Client: Which surface does the nanobody cover? My target is a minor tail protein from Gaiavirus, possibly just one domain of it: MRTRTLEVIAPITPDMEVDVLRWLNRESFEIMAEDRGLMVIDYIETELDPKTISRESRELMPDARWVEFKVVCKYQPEIEELLNQHLGRQDD

The starting nanobody is: QVQLQESGGGLVQAGGSLRLSCVASGRIDDDDIMVWFRQAPGKERKFVAAIKAGDTSYAESVKGRFTISRDNAKNTVHLQMNSLKPEDTAVYYCHSIDFFRSAQYWGKGTQVTVSS

The predicted pose of the binder on its target:
């Protein structure tokens, strides 16, 4: 089994809290991962300290929380080529 | 790296309609969250609408007037804007959250101007 970590930092404004954040949870990522042959083994959601966000981003969206979503997955090695094909070129 | 390109902006009279498009240079699918934001002159960038698979979310100020949709075969997201008001005047930005690429992307924006 191989491991892949999926990680993104996204701004979450108050208007996004009701619906968009409900789309960003472990169950949703498990469904998404299963469709691609991935098994979620860890899910970490971290609200970042605003001081770690660039001044430009903070000034553009001062009411946003900045959240790091980290999903750790296991998968069988034989699906790696198929996963890379679905994702397109990683080195763009 | 995915690039997002908005189009379809322009000048329209109040009550009119516009259809914005956001084309992605790479594959997008139902698992990607696609978001429209807008930024009026001198103001913060604000949420407008978002879509994930068939689920949609709208800011209260645009509910019933705007419709977000996606065409994954064309790597495109649309924002149909009806019953436009002068307060809808802004630069509209496309944004994506792509977990499989571990990235988020912003477009460069398209100007929408609604005259009274």
């Amino acid at each position: 089994m191989r491991t892949r970590t999926l990680e993104v930092i996204a701004p979450i404004t108050p208007d996004m809290e009701v619906d968009v954040l409900r789309w960003l949870n472990r169950e949703s990522f498990e469904i998404m991962a299963e469709d691609r042959g991935l098994m979620v083994i860890d899910y970490i959601e971290t609200e970042l300290d605003p001081k770690t966000i660039s001044r430009e981003s903070r000034e553009l969206m001062p009411d946003a929380r900045w959240v790091e979503f980290k999903v750790v997955c296991k998968y069988q090695p034989e699906i790696e080529e198929l996963l890379n094909q679905h994702l397109g070129r990683q080195d763009d | 790296q995915v690039q997002l390109q908005e189009s379809g902006g322009g000048l329209v009279q109040a009550g009119g309609s516009l259809r914005l498009s956001c084309v992605a240079s790479g594959r997008i699918d139902d698992d990607d969250i696609m978001v429209w934001f807008r930024q009026a002159p001198g103001k913060e960038r604000k949420f407008v609408a978002a879509i994930k698979a068939g689920d949609t979310s709208y800011a209260e100020s645009v509910k019933g007037r705007f419709t977000i949709s996606r065409d994954n075969a064309k790597n495109t997201v649309h924002l149909q804007m009806n019953s436009l008001k002068p307060e809808d005047t802004a630069v509209y930005y496309c944004h994506s959250i792509d977990f499989f690429r571990s990235a988020q992307y912003w477009g460069k924006g398209t100007q929408v101007t609604v005259s009274s």

Consultant: It covers a largely helical face and an adjoining strand, with hydrophobic side chains flanked by charged ones. All structures and binding effects here are computed, not measured. Numbering runs sequentially along each chain, without an antibody scheme.

Client: The first step is D31R+A50L. Binder Asp31 lies against target Met32 and forms a salt bridge with Arg36, while binder Ala50 rests on target Trp23.

Consultant: Predicted binding is sharply reduced. Arg31 pairs with target Asp35 but brings positive charge near Arg36. Leu50 still meets Trp23, while binder Ile33 loses it. Repulsion or crowding could be responsible, so the start remains the running best.

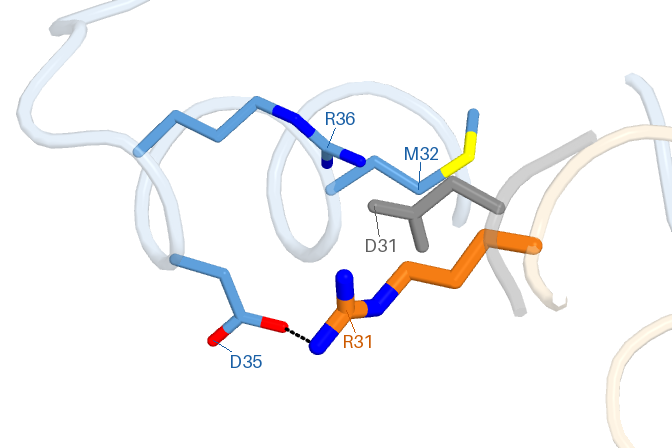
D31R beside target Met32, Asp35 and Arg36, with the old side chain gray, the new one orange and target residues blue. Only one of the repeated predictions is pictured each time, with dashes for its possible hydrogen bonds; the description keeps to bonds found in a majority of the models.

Client: What about F99G? Phe99, in the binder's CDR3, sits against target Phe29.

Consultant: It ranks worse. Gly99 only grazes target Val8 and Phe29. Removing the side chain probably leaves a hydrophobic hollow unfilled.

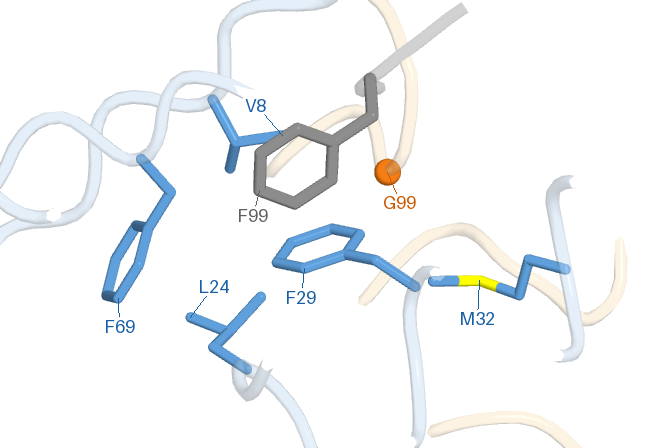
F99G with target Val8, Leu24, Phe29, Met32 and Phe69.

Client: And I97A+F100L? In CDR3, Ile97 touches target Val8 and Ala10, and Phe100 touches target Leu6, Met32, Arg36, Leu38 and Leu87.

Consultant: The pair is predicted to be harmful. Ala97 hardly reaches Val8, and Leu100 keeps only Arg36. Lost hydrophobic packing is the likely cost, though I can't divide it between them.

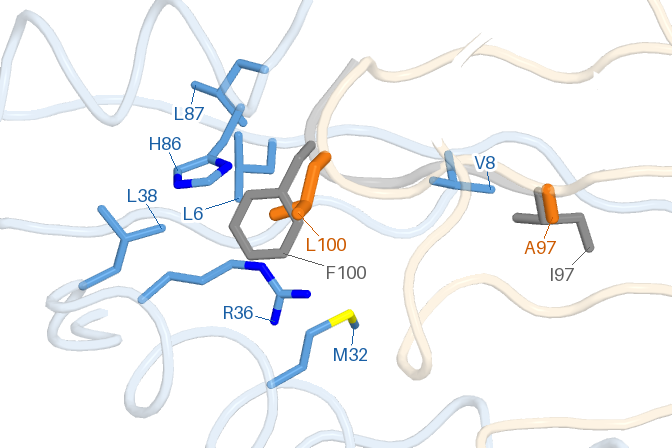
I97A+F100L with target Leu6, Val8, Met32, Arg36, Leu38, His86 and Leu87.

Client: Next is R27M, in CDR1, where Arg27 has no lasting contact with the target.

Consultant: Predicted binding is essentially unchanged. Met27 makes none either, which probably explains the indifference. The change is not kept.

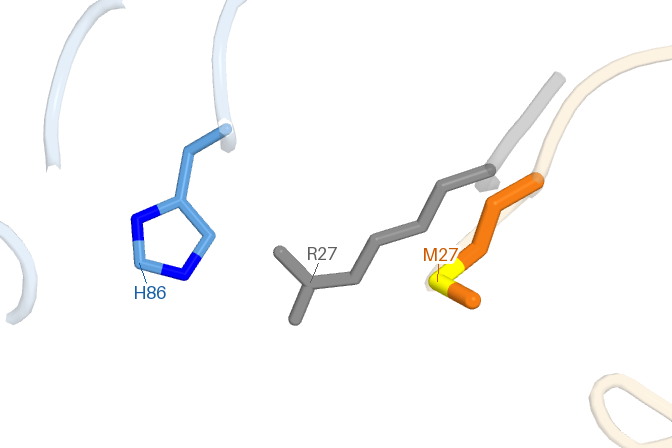
R27M near target His86.

Client: How about D31P+A103V? Binder Asp31 has its contacts with target Met32 and Arg36, and CDR3's Ala103 brushes target Val8.

Consultant: This ranks worse. Pro31 keeps Met32 but cannot form the salt bridge, and Val103 still only brushes Val8. The missing charge or proline's rigidity may matter, but neither change is isolated.

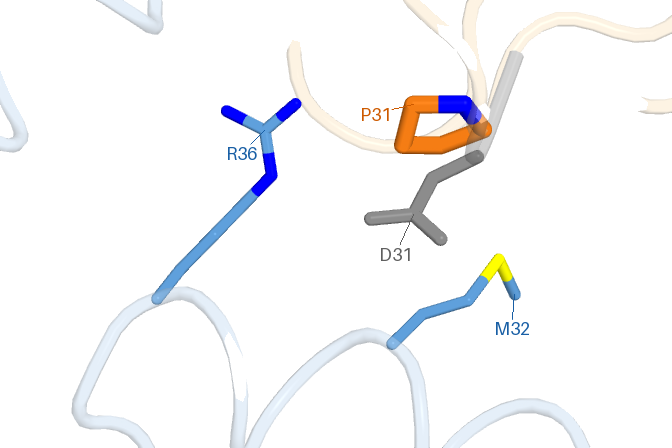
D31P beside target Met32 and Arg36.

Client: What does D55L do? Asp55, in CDR2, leans on target Trp23.

Consultant: It is predicted to be harmless, with no gain. Leu55 leans on the same ring, so extra hydrophobicity seems to add little here. We stay with the start.

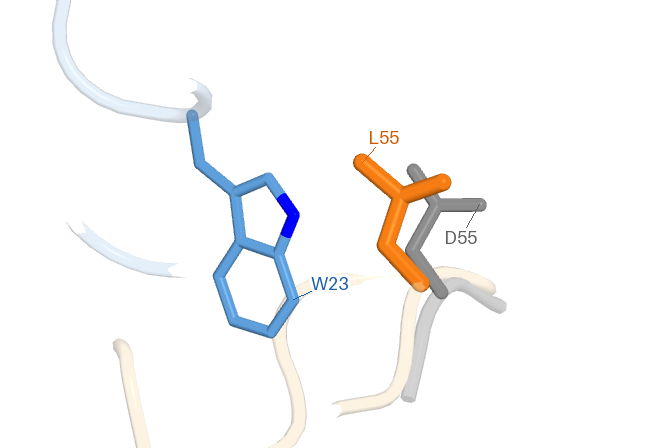
D55L beside target Trp23.

Client: Then D55S+S57F? Both CDR2 residues touch target Trp23, and Ser57 also lies against target Asp19 and hydrogen-bonds to it.

Consultant: Predicted binding is reduced. The packing partners remain, but Phe57 cannot make the hydrogen bond. Since position 55 tolerates leucine, I suspect Phe57, although Ser55 could contribute.

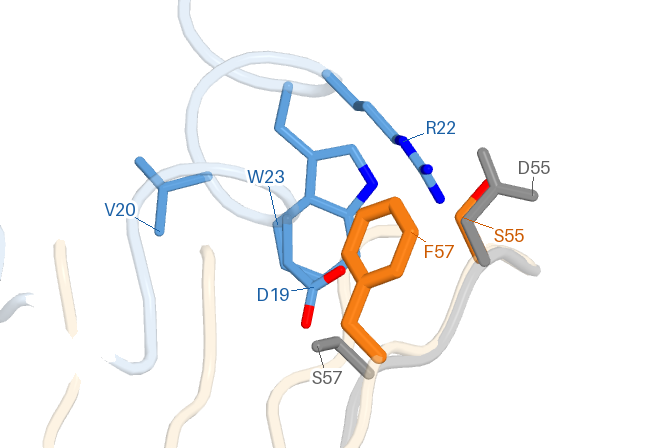
D55S+S57F with target Asp19, Val20, Arg22 and Trp23.

Client: And S57E alone, replacing that same hydrogen-bonding serine?

Consultant: The design ranks worse. Binder Glu57 and Asp55 both gain salt bridges with target Arg22, but Glu57 puts negative charge beside target Asp19. Both replacements at 57 lose the bond to Asp19, suggesting that a small hydrogen-bond donor suits this spot.

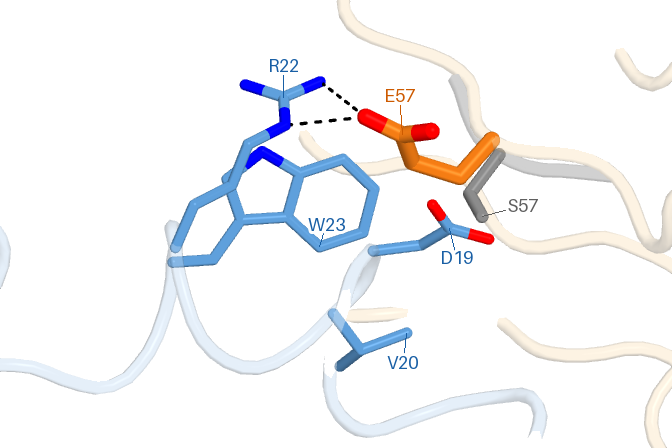
S57E with target Asp19, Val20, Arg22 and Trp23.

Client: What of I51F? CDR2's Ile51 scarcely touches target Trp23.

Consultant: The change is predicted to be harmful. Phe51 is just as marginal to Trp23, so the contacts don't explain it. The ring might disturb the nanobody's own packing.

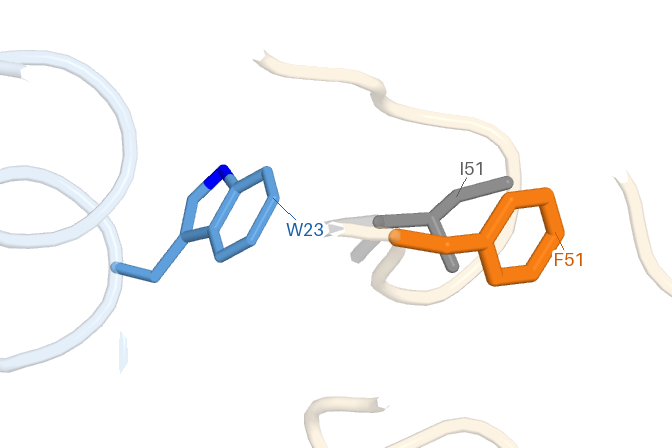
I51F near target Trp23.

Client: Now F99L, again replacing the binder ring that sits against target Phe29.

Consultant: Predicted binding is improved, making this the running best. Leu99 reaches target Leu6, Glu7, Val8 and Met32 as well as Phe29, and binder Phe100 gains target His86. A branched side chain apparently fits this hollow better than a flat ring, while supplying the bulk that glycine lacks.

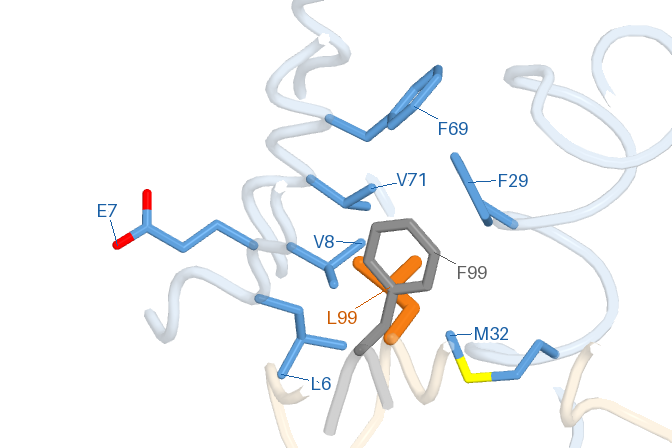
F99L with target Leu6, Glu7, Val8, Phe29, Met32, Phe69 and Val71.

Client: With Leu99 in place, what about D29E+Y105N? CDR1's Asp29 forms a salt bridge with target Arg36, and CDR3's Tyr105 has no persistent target contact.

Consultant: It ranks about the same and is not kept. Glu29 only skims Arg36, and Asn105 stays clear of the target. That salt bridge may be worth little, unless the two changes offset each other.

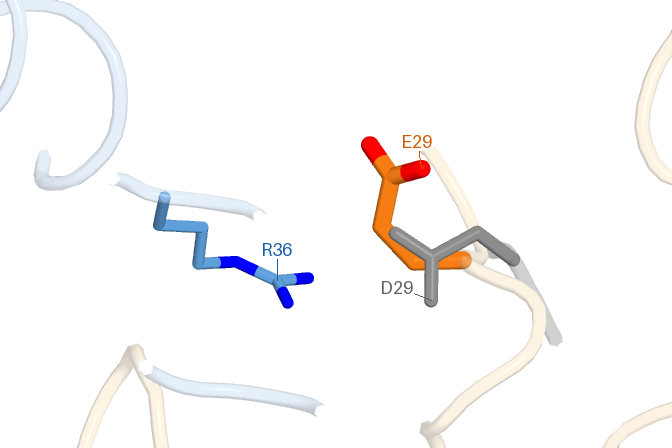
D29E beside target Arg36.

Client: Next, K52M. Lys52, in CDR2, lies along target Trp23.

Consultant: Predicted binding is reduced. Met52 keeps Trp23 and adds target Met32, but binder Phe47 loses target Val20, and binder Phe100 trades target His86 for Ala33. Those shifts, or losing lysine's polar tip, may outweigh the added contact.

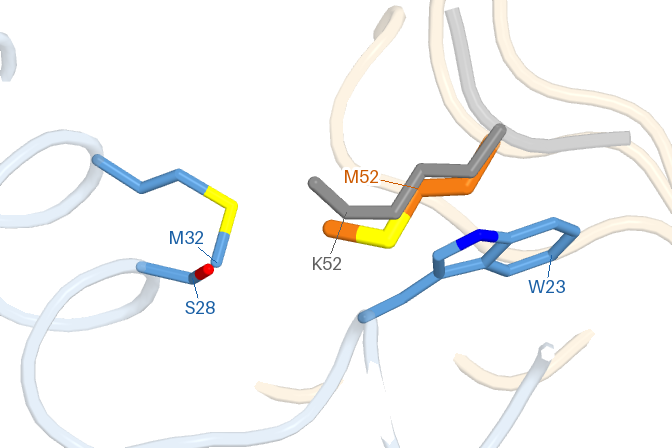
K52M with target Trp23, Ser28 and Met32.

Client: And R27H? In the running best, binder Arg27 just grazes target His86.

Consultant: That is predicted to be harmless but no help, so Arg27 stays. His27 holds no regular contact, again suggesting a peripheral position.

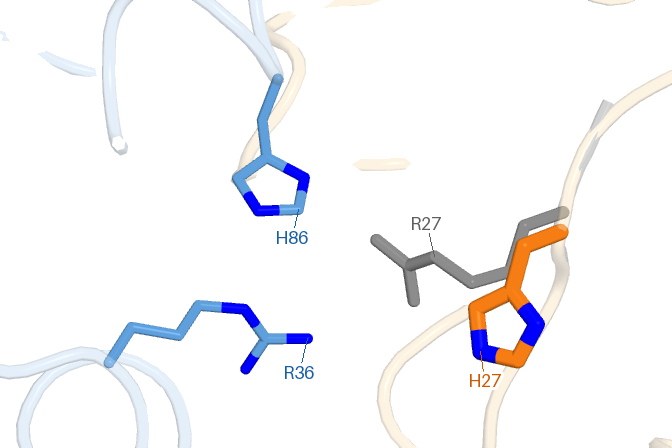
R27H near target Arg36 and His86.

Client: What about I33V+A103N? CDR1's Ile33 rests on target Trp23 and Leu24, while binder Ala103 faintly touches target Glu7 and Val8.

Consultant: The pair ranks better and joins the running best. Val33 keeps only Trp23, while Asn103 settles against target Ile9 and hydrogen-bonds to its backbone. Binder Lys52 gains a bond to target Ser28. There are costs: binder Asp31 loses its bridge to target Arg36, binder Ser102 loses its bond to target Glu7, and binder Asp29 nears the like-charged target Asp35. Asparagine's amide plausibly suits the exposed strand backbone, but neither change can take sole credit.

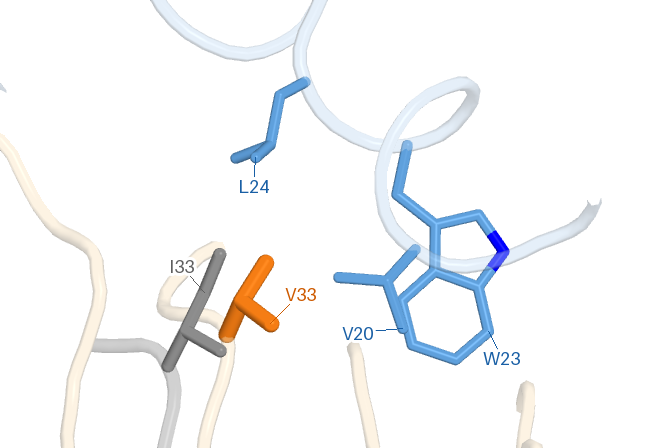
I33V with target Val20, Trp23 and Leu24.

Client: Then I97F? Binder Ile97 now contacts target Ala10 and Leu24.

Consultant: It is predicted to be harmful. Phe97 adds target Val8, but binder Asn103 loses both its packing and its bond with target Ile9. The larger ring probably nudges CDR3 off the strand.

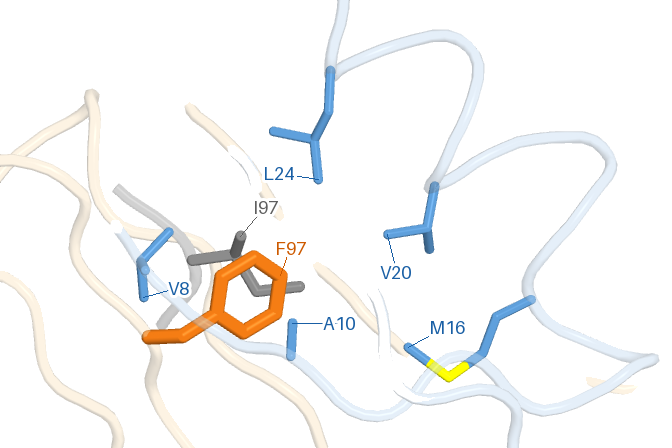
I97F with target Val8, Ala10, Met16, Val20 and Leu24.

Client: How does N103L fare? Binder Asn103 lies against target Ile9, bonded to its backbone.

Consultant: Predicted binding is reduced. Leu103 makes no stable contact, and binder Lys52 loses its bond to target Ser28. Leucine is similar in size to asparagine but lacks the amide, which suggests that hydrogen bonding matters here.

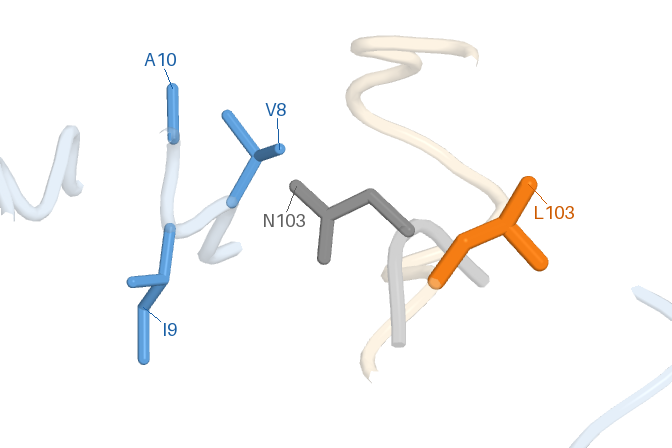
N103L with target Val8, Ile9 and Ala10.

Client: And D29F? Binder Asp29 bridges to target Arg36 while sitting near the negative charge of target Asp35.

Consultant: The change is predicted to be helpful and is kept. The binder's new Phe29 lies against both residues, and binder Asp32 now forms a salt bridge with Arg36, although binder Arg101 brings like charge near that arginine. The ring probably relieves repulsion from Asp35 and adds packing, while Asp32 takes over the charge pairing.

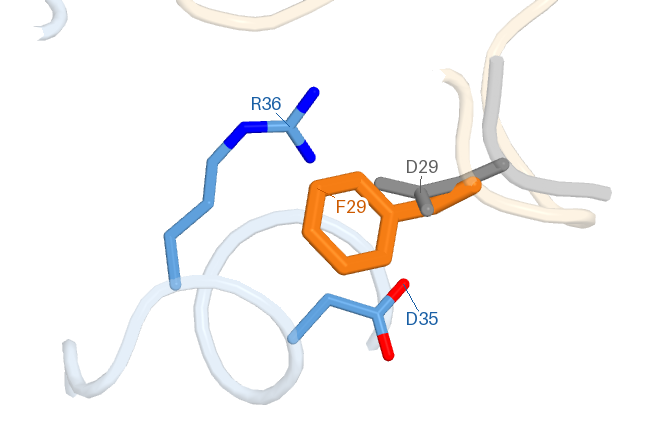
D29F beside target Asp35 and Arg36.

Client: Which design is best overall?

Consultant: The one carrying D29F+I33V+F99L+A103N. It ranks far better than the start, and its interface is predicted with confidence: QVQLQESGGGLVQAGGSLRLSCVASGRIFDDDVMVWFRQAPGKERKFVAAIKAGDTSYAESVKGRFTISRDNAKNTVHLQMNSLKPEDTAVYYCHSIDLFRSNQYWGKGTQVTVSS

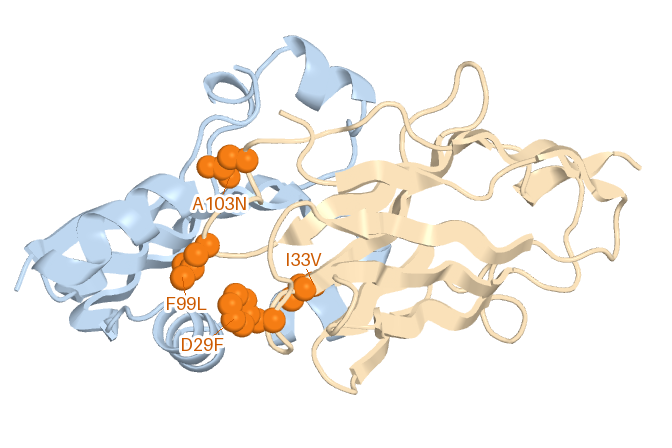
The final complex, with the target pale blue, the binder pale orange and side chains that differ from the start as orange spheres.

Client: So what does this target want from a binder?

Consultant: The predictions favor hydrophobic CDR3 side chains of the right shape. Leucine at binder 99 fills the hollow around target Leu6, Phe29 and Met32, and isoleucine at 97 covers target Ala10 and Leu24. Phenylalanine at 100 meets target Arg36, Leu83 and His86, though it is never varied alone. Along the target's strand, asparagine at binder 103 bonds to the backbone of Glu7 and Ile9.

Target Trp23 is surrounded by binder Val33, Ala50, Lys52, Asp55 and Ser57. The predictions favor keeping the lysine, which bonds to target Ser28, and the serine, which bonds to target Asp19. Near target Asp35 and Arg36, they favor an aromatic ring at binder 29, with Asp32 supplying the opposite charge for the arginine. Binder framework residues Phe37, Arg45, Phe47 and Trp106 cover the patch around target Met16, Leu60 and Met61, but their preferences are untested.

Avoid glycine at binder 99, phenylalanine at 51 or 97, methionine at 52, glutamate at 57 and leucine at 103. Treat arginine or proline at 31 and added bulk at 50 or 57 with caution, since they rank worse in pairs. Positions 27 and 55 look tolerant, with no predicted gain from the single changes made there.